User: How does a small protein grip a surface where greasy side chains lie beside an exposed strand edge and flexible positive charges? The target is DNA primase from Bacillales, possibly just one domain, and the binder is an 87-residue minibinder.

Target sequence: MLVRFGTKKHIIAYDTDALSKEDSVDGKNQQVFDHVIDFAKQSKAAGIPTYLWTWNANDGKGLDDLLKNRKLPIEVNLLTKQRRAVTLENINQVW

Starting binder: SLFMRYRVEIDVQKVGKGFIIYLDIFPSNKPPNEPLEFLFFLASESDIEEEFAVLAKAGFSKRVINEIIRAARKLLKNPGKTTIEIN

Modelled complex:
């Protein structure tokens, strides 16, 4: 589930409804959750910097919708576990 | 002050058999609008020590990390939010 595969870092993207909430009735949120864990483990083993972009589902269902609404995701470093807001400067460096 | 104090906000959400943990740490020597922010994914309760070990690399002492783990373990049993003070 790579959103971007560039020379600097790997990014996967999921909104908060996909990642969490106790209402994972049919297992869809659990499948995304397990994928994030597996991806972080594989990327740590490969030594490739790996990040999760996430956002409130109310701000957009997909990343494209989020950006069309002129909002930016939160970036989580899957190795250090640190979060930060994505800024226009950070986007220009990635894209 | 002669010692570092922290206010720590912990939010644990259960996802199937695993957990998502939001952790916001407010050091007393920094503005309250600039917390150190973390997000952890745990496959099970037993992963917490390994996953939280990265906080040492962020500069937190073992004492502080153990206090955070102790509070987070309570939330693993009963998911929700808590705020703790570490002196």
């Amino acid at each position: 589930m790579l959103v971007r595969f560039g020379t600097k870092k790997h990014i996967i993207a999921y909104d908060t409804d996909a990642l969490s909430k106790e209402d994972s009735v049919d297992g869809k949120n659990q499948q995304v959750f397990d994928h994030v864990i597996d991806f972080a483990k594989q990327s740590k083993a490969a030594g490739i910097p790996t990040y999760l972009w996430t956002w409130n589902a109310n701000d957009g269902k997909g990343l494209d919708d989020l950006l069309k609404n002129r909002k930016l995701p939160i970036e989580v470093n899957l190795l250090t576990k640190q979060r930060r807001a994505v800024t226009l400067e950070n986007i220009n460096q990635v894209w | 002050s002669l010692f570092m104090r922290y206010r720590v906000e912990i939010d644990v959400q259960k996802v199937g058999k695993g957990f998502i943990i939001y952790l916001d740490i407010f050091p007393s020597n920094k503005p309250p609008n600039e917390p150190l922010e973390f997000l952890f994914f745990l496959a099970s309760e037993s992963d917490i020590e390994e996953e939280f070990a990265v906080l040492a690399k962020a500069g937190f002492s073992k004492r502080v990390i153990n206090e955070i783990i102790r509070a987070a373990r309570k939330l693993l049993k009963n998911p929700g939010k808590t705020t703790i003070e570490i002196n």

Expert: It has to cover nonpolar surface without leaving polar groups unpaired. The target offers a hydrophobic patch around Phe33, Val36, Ile37 and Leu52, and a strand carrying Lys81, Gln82 and Arg83, with which the binder's third strand forms backbone hydrogen bonds. All structures and outcomes here are computed, and no experiment confirms them. Each trial is compared with the template, the best design so far.

User: What does changing the binder's phenylalanine 38 to leucine do? Its ring rests against the target's Lys81 and Gln82, and its backbone hydrogen-bonds to Arg83.

Expert: The predicted effect is neutral, so the template stays. Leucine keeps those contacts, suggesting that a smaller hydrophobic side chain suffices in this setting.

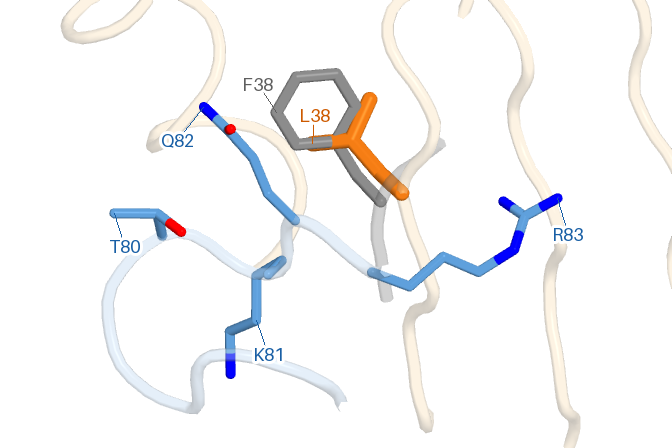
Phenylalanine 38 to leucine beside the target's Lys81, Gln82 and Arg83, with the old side chain gray, the new one orange and target residues blue. Only one of the repeated predictions is pictured each time, with dashes for its possible hydrogen bonds; the description keeps to bonds found in a majority of the models.

User: And phenylalanine 38 to aspartate, putting a charge where the ring meets Lys81 and Gln82?

Expert: That is strongly disfavored by the calculation. Asp38 forms a salt bridge with the target's Arg83 and takes over the backbone pairing that the binder's Glu37 had with it. The strand appears to slip out of register, probably costing more than the charge pair returns.

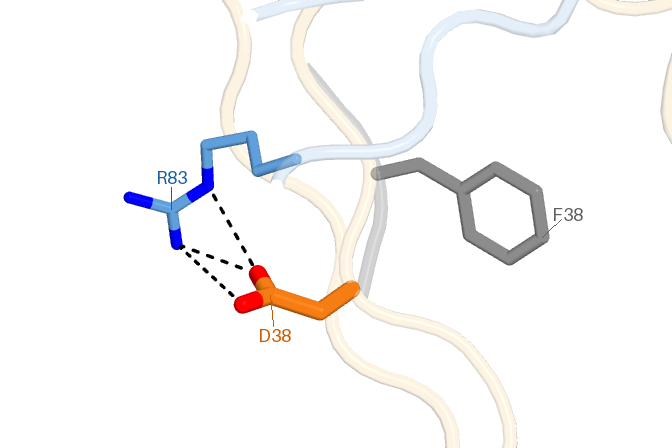
Phenylalanine 38 to aspartate near the target's Arg83, with the old binder laid onto the new pose.

User: The binder's Leu42 only grazes the target's Phe33 and Ile37. What about leucine 42 to phenylalanine?

Expert: It is superior by the score and becomes the template. The ring also just brushes those residues, but elsewhere the binder's Leu39, Phe41 and Val54 gain contact with the target's Leu19, Leu78 and Thr80, respectively. The benefit may be indirect, through a better-seated strand.

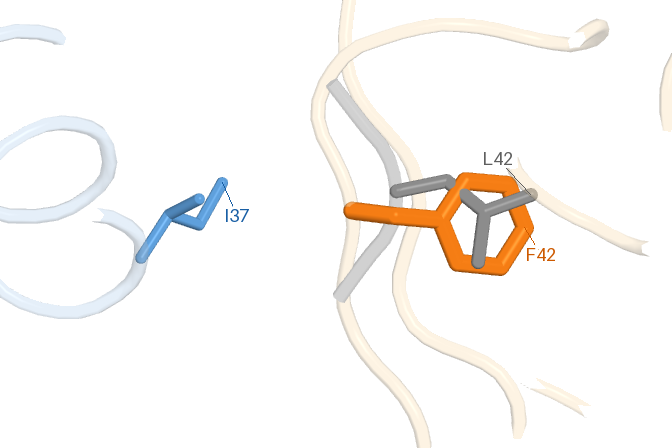
Leucine 42 to phenylalanine near the target's Ile37.

User: The binder's Leu39 lies against the target's Leu19, Val76 and Arg83, and pairs with the Lys81 backbone. How does leucine 39 to glutamine fare?

Expert: The predicted effect is positive, and this substitution joins Phe42 in the template. Gln39 retains the Val76 and Arg83 contacts and the backbone pairing, and adds a hydrogen bond to Arg83. The binder's Gln13 gains hydrogen bonds to the target's Lys28 and Lys21 backbone, while its Asp24 and Phe38 lose their bonds to Arg83. Glutamine plausibly suits this border, where its stem meets nonpolar surface and its amide finds a polar partner.

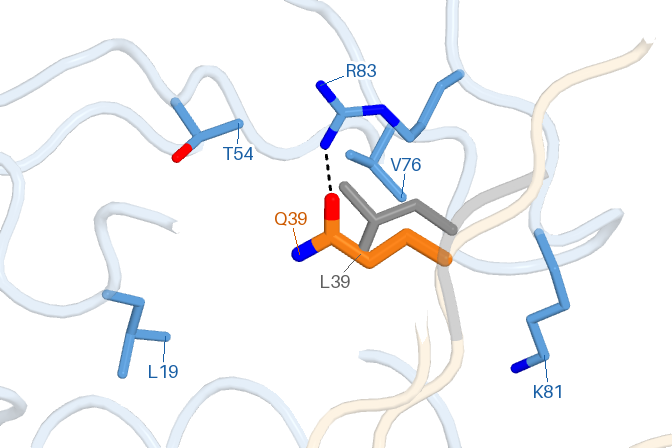
Leucine 39 to glutamine among the target's Leu19, Thr54, Val76, Lys81 and Arg83.

User: In this template, the binder's Glu37 has both backbone pairing and a salt bridge with the target's Arg83. What happens with glutamate 37 to aspartate?

Expert: The variant is inferior by the score. The backbone pairing survives but the salt bridge goes, presumably because aspartate is one methylene too short.

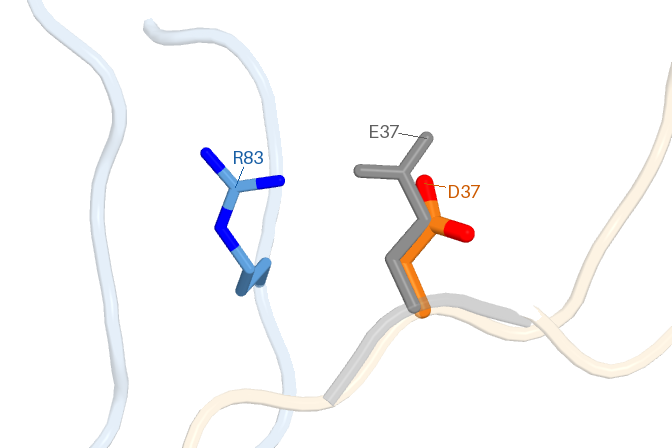
Glutamate 37 to aspartate beside the target's Arg83.

User: On the binder's helix, Glu50 forms a salt bridge with the target's Lys44. What of glutamate 50 to arginine?

Expert: The calculation disfavors it. Arg50 makes no lasting contact with the target, and the binder's Gln13 loses its contacts too. Placing a positive charge near lysine probably turns attraction into repulsion.

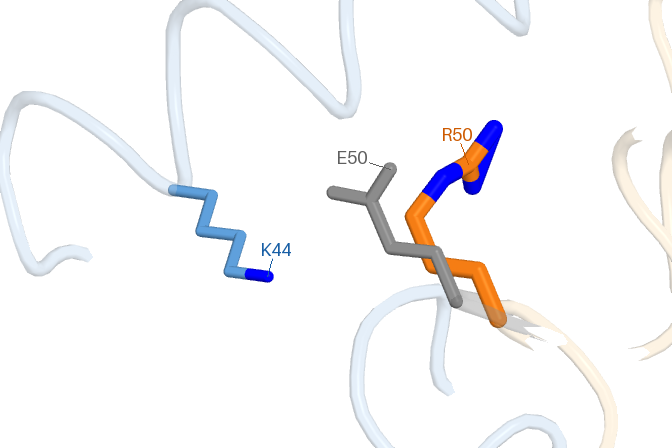
Glutamate 50 to arginine near the target's Lys44.

User: The binder's Ala43 sits in a loop, scarcely reaching the target's Ile37. How about alanine 43 to methionine?

Expert: The predicted effect is strongly negative. Met43 reaches the target's Phe33 and the binder's Lys17 gains a backbone hydrogen bond to Gln30, but Gln13 lets go of Lys21 and Lys28. The extra bulk may push the binder into a poorer position.

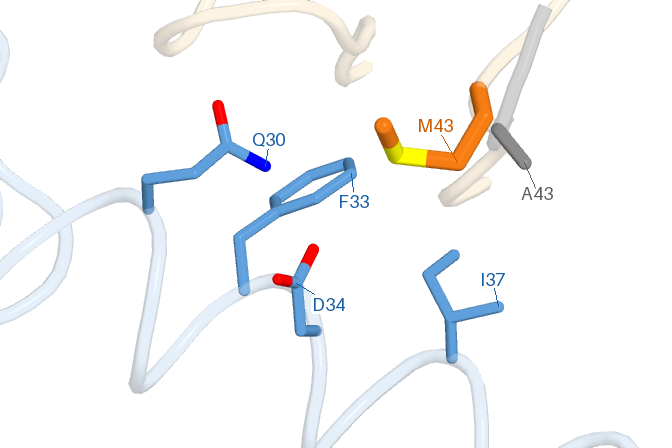
Alanine 43 to methionine near the target's Gln30, Phe33, Asp34 and Ile37.

User: What about glutamine 39 to valine, at the binder position that touches Val76, pairs with Lys81 and hydrogen-bonds to Arg83?

Expert: By the score, it is far inferior. Valine preserves the packing and backbone pairing, but its side chain cannot hydrogen-bond to Arg83, and the binder's Gln13 contacts vanish. This supports a role for the amide, although valine's short, branched shape may also matter.

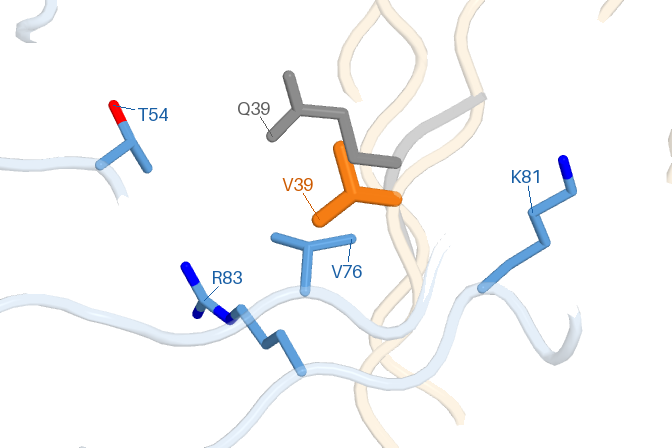
Glutamine 39 to valine among the target's Thr54, Val76, Lys81 and Arg83.

User: On the binder's second strand, Ile20 nestles against the target's Leu19, Lys28 and Phe33. What does isoleucine 20 to tyrosine give?

Expert: A large negative effect is predicted. Of those partners, Tyr20 keeps only Phe33. The long, flat ring probably fits poorly in a space that suits a compact aliphatic group.

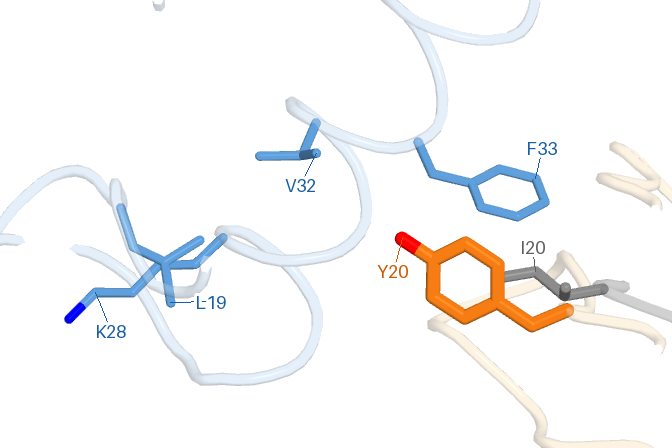
Isoleucine 20 to tyrosine among the target's Leu19, Lys28, Val32 and Phe33.

User: Suppose phenylalanine 38 to leucine is made on the current template, where the ring still lies against the target's Lys81 and Gln82?

Expert: Here it is heavily disfavored by the calculation, which cannot place the binder reliably, so there are no contacts to interpret. The substitution was neutral before Phe42 and Gln39 arrived. Perhaps the ring matters more now that this residue's backbone bond to Arg83 is gone; in any case, predicted tolerance depends on the surrounding sequence.

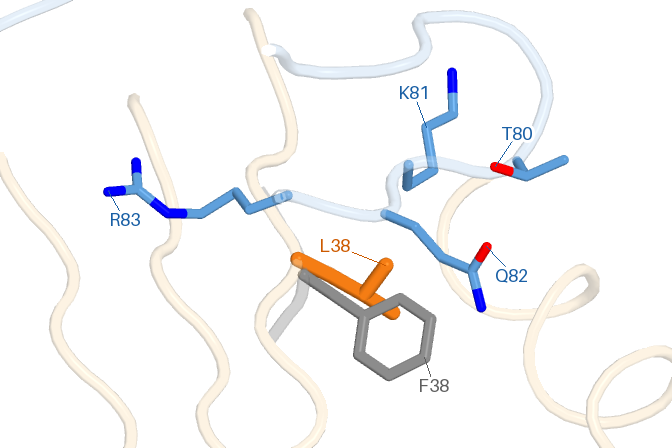
Phenylalanine 38 to leucine near the target's Lys81, Gln82 and Arg83, with the variant laid onto the earlier design's pose.

User: The binder's Phe41 sits among the target's Phe33, Val36, Leu52 and Leu78. How does phenylalanine 41 to isoleucine compare?

Expert: It is inferior by the score. Ile41 touches Phe33, Val36 and Ile37 but misses Leu52 and Leu78. New polar contacts from the binder's Tyr22 and Asp24 to the target's loop around Lys21 apparently cannot offset the shallower fit.

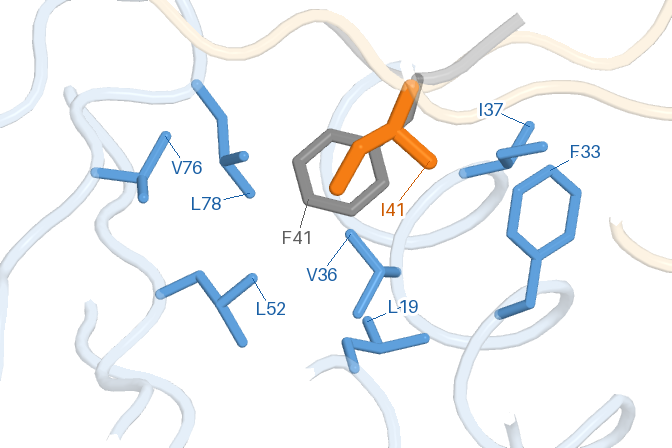
Phenylalanine 41 to isoleucine in the target's patch of Phe33, Val36, Ile37, Leu52 and Leu78.

User: And phenylalanine 41 to valine, in that same hydrophobic patch?

Expert: The predicted effect is again negative. Valine touches the same residues as isoleucine and likewise falls short of Leu52 and Leu78. Both results suggest that this position needs the ring's reach as well as its hydrophobicity.

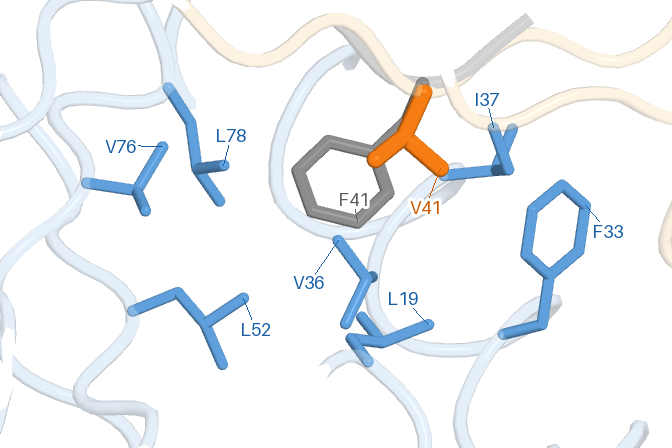
Phenylalanine 41 to valine in the target's patch of Phe33, Val36, Ile37, Leu52 and Leu78.

User: The binder's Phe42 has only glancing contact with the target's Phe33 and Ile37. What does phenylalanine 42 to tyrosine do?

Expert: The calculation strongly disfavors it. Tyr42 skims only Phe33, while the binder's Val15 loses Gln30 and its Gln13 loses part of its hold on Lys21 and Lys28. The hydroxyl may be hard to accommodate, but such light contacts do not explain so large an effect.

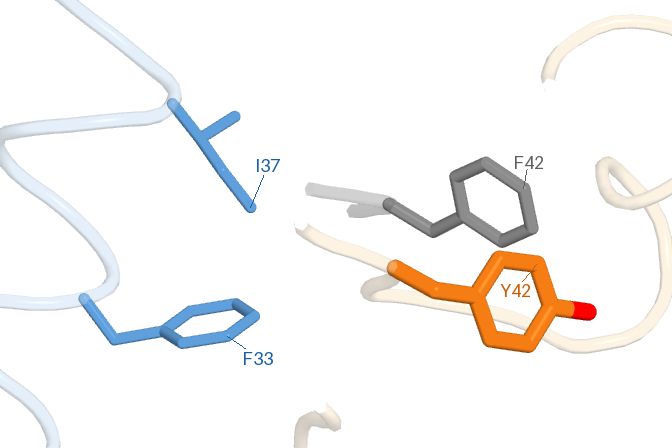
Phenylalanine 42 to tyrosine near the target's Phe33 and Ile37.

User: On the binder's first strand, Val15 touches the target's Lys28, Gln30 and Phe33. What about valine 15 to serine?

Expert: The score rates it inferior. Ser15 keeps Phe33 and hydrogen-bonds to the target's backbone at Leu19 and Lys21, but it leaves Lys28 and Gln30, and the binder's Gln13 disengages. The new bonds seem a poor trade for the lost packing.

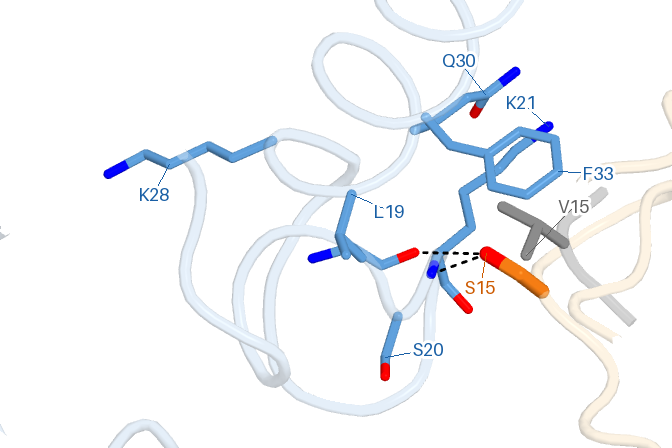
Valine 15 to serine among the target's Leu19, Ser20, Lys21, Lys28, Gln30 and Phe33.

User: How does glutamine 39 to lysine fare, given the binder residue's contact with Val76 and its bonds to Lys81 and Arg83?

Expert: Its predicted effect is sharply negative, and no dependable bound arrangement emerges. A likely cause is that lysine cannot accept a hydrogen bond from Arg83 and brings a positive charge to an already positive strand.

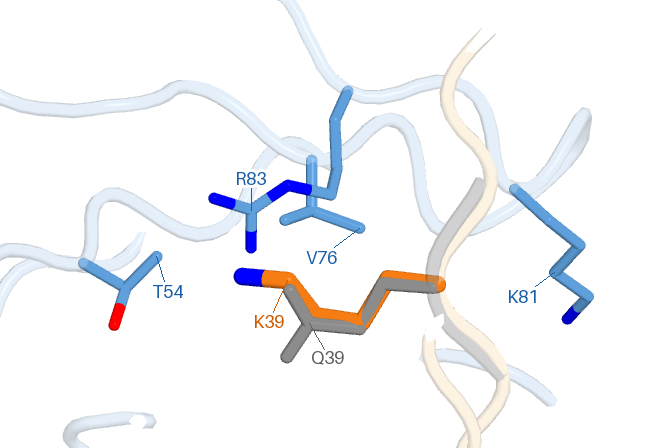
Glutamine 39 to lysine near the target's Thr54, Val76, Lys81 and Arg83, with the variant laid onto the earlier design's pose.

User: What about alanine 43 to valine, where the binder's methyl group just skirts the target's Ile37?

Expert: That is far inferior by the score. Val43 still makes only marginal contact with Ile37, and the binder's Gln13 and Val15 both lose Lys28. Together with methionine, this suggests the loop has little tolerance for bulk, although the local contacts do not show why.

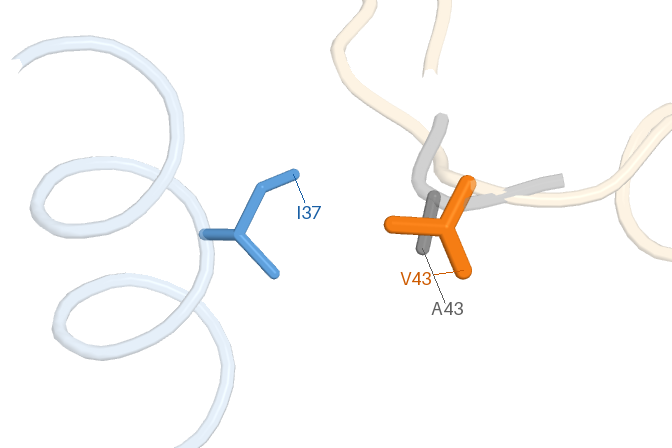
Alanine 43 to valine near the target's Ile37.

User: The binder's Tyr22 leans on the target's Lys21 and Arg83. What comes of tyrosine 22 to glutamine?

Expert: It is disfavored by the calculation. Gln22 keeps Arg83 but loses Lys21, probably because it lacks the broad ring that spans them. The binder's Gln13 contacts also disappear, though they weaken in so many variants that they may simply signal a shifted binder.

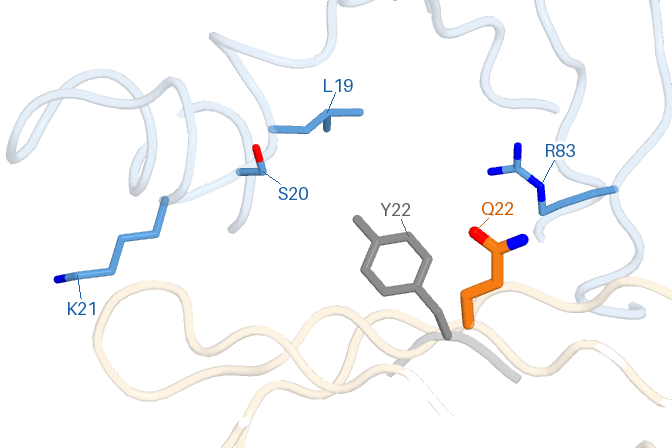
Tyrosine 22 to glutamine near the target's Leu19, Ser20, Lys21 and Arg83.

User: Which design comes out best overall, and what does this target want?

Expert: The best carries leucine 42 to phenylalanine and leucine 39 to glutamine. It is far superior to the start by the score, with a confidently predicted interface.

Final binder: SLFMRYRVEIDVQKVGKGFIIYLDIFPSNKPPNEPLEFQFFFASESDIEEEFAVLAKAGFSKRVINEIIRAARKLLKNPGKTTIEIN

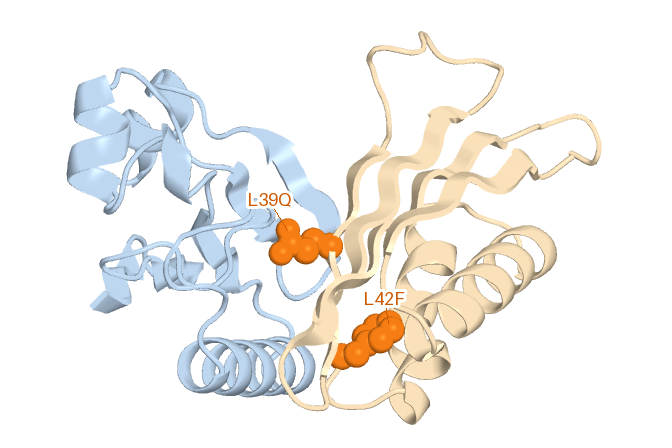
The whole final complex, with the target pale blue, the binder pale orange and the side chains that differ from the start as orange spheres.

The predictions favor a binder strand paired in register with the target's Lys81 and Arg83. Along it, they favor glutamate at 37 to reach Arg83, phenylalanine at 38 against Lys81 and Gln82, and glutamine at 39 to combine packing with a hydrogen bond. Phenylalanine at 41 reaches across the hydrophobic patch, while phenylalanine at 42 seems to help indirectly.

Around that strand, they favor compact hydrophobic residues at binder positions 15 and 20 against Phe33, tyrosine at 22, and an acid at 50 facing Lys44. The binder's Gln13 and Glu51 also pair with target lysines, though neither is tested by substitution.

The calculation argues against positive charge at 39 or 50, smaller side chains at 37, 38, 39 or 41, tyrosine at 20 or 42, and bulk beyond alanine at 43. It also warns against trading good packing for a new hydrogen bond or salt bridge.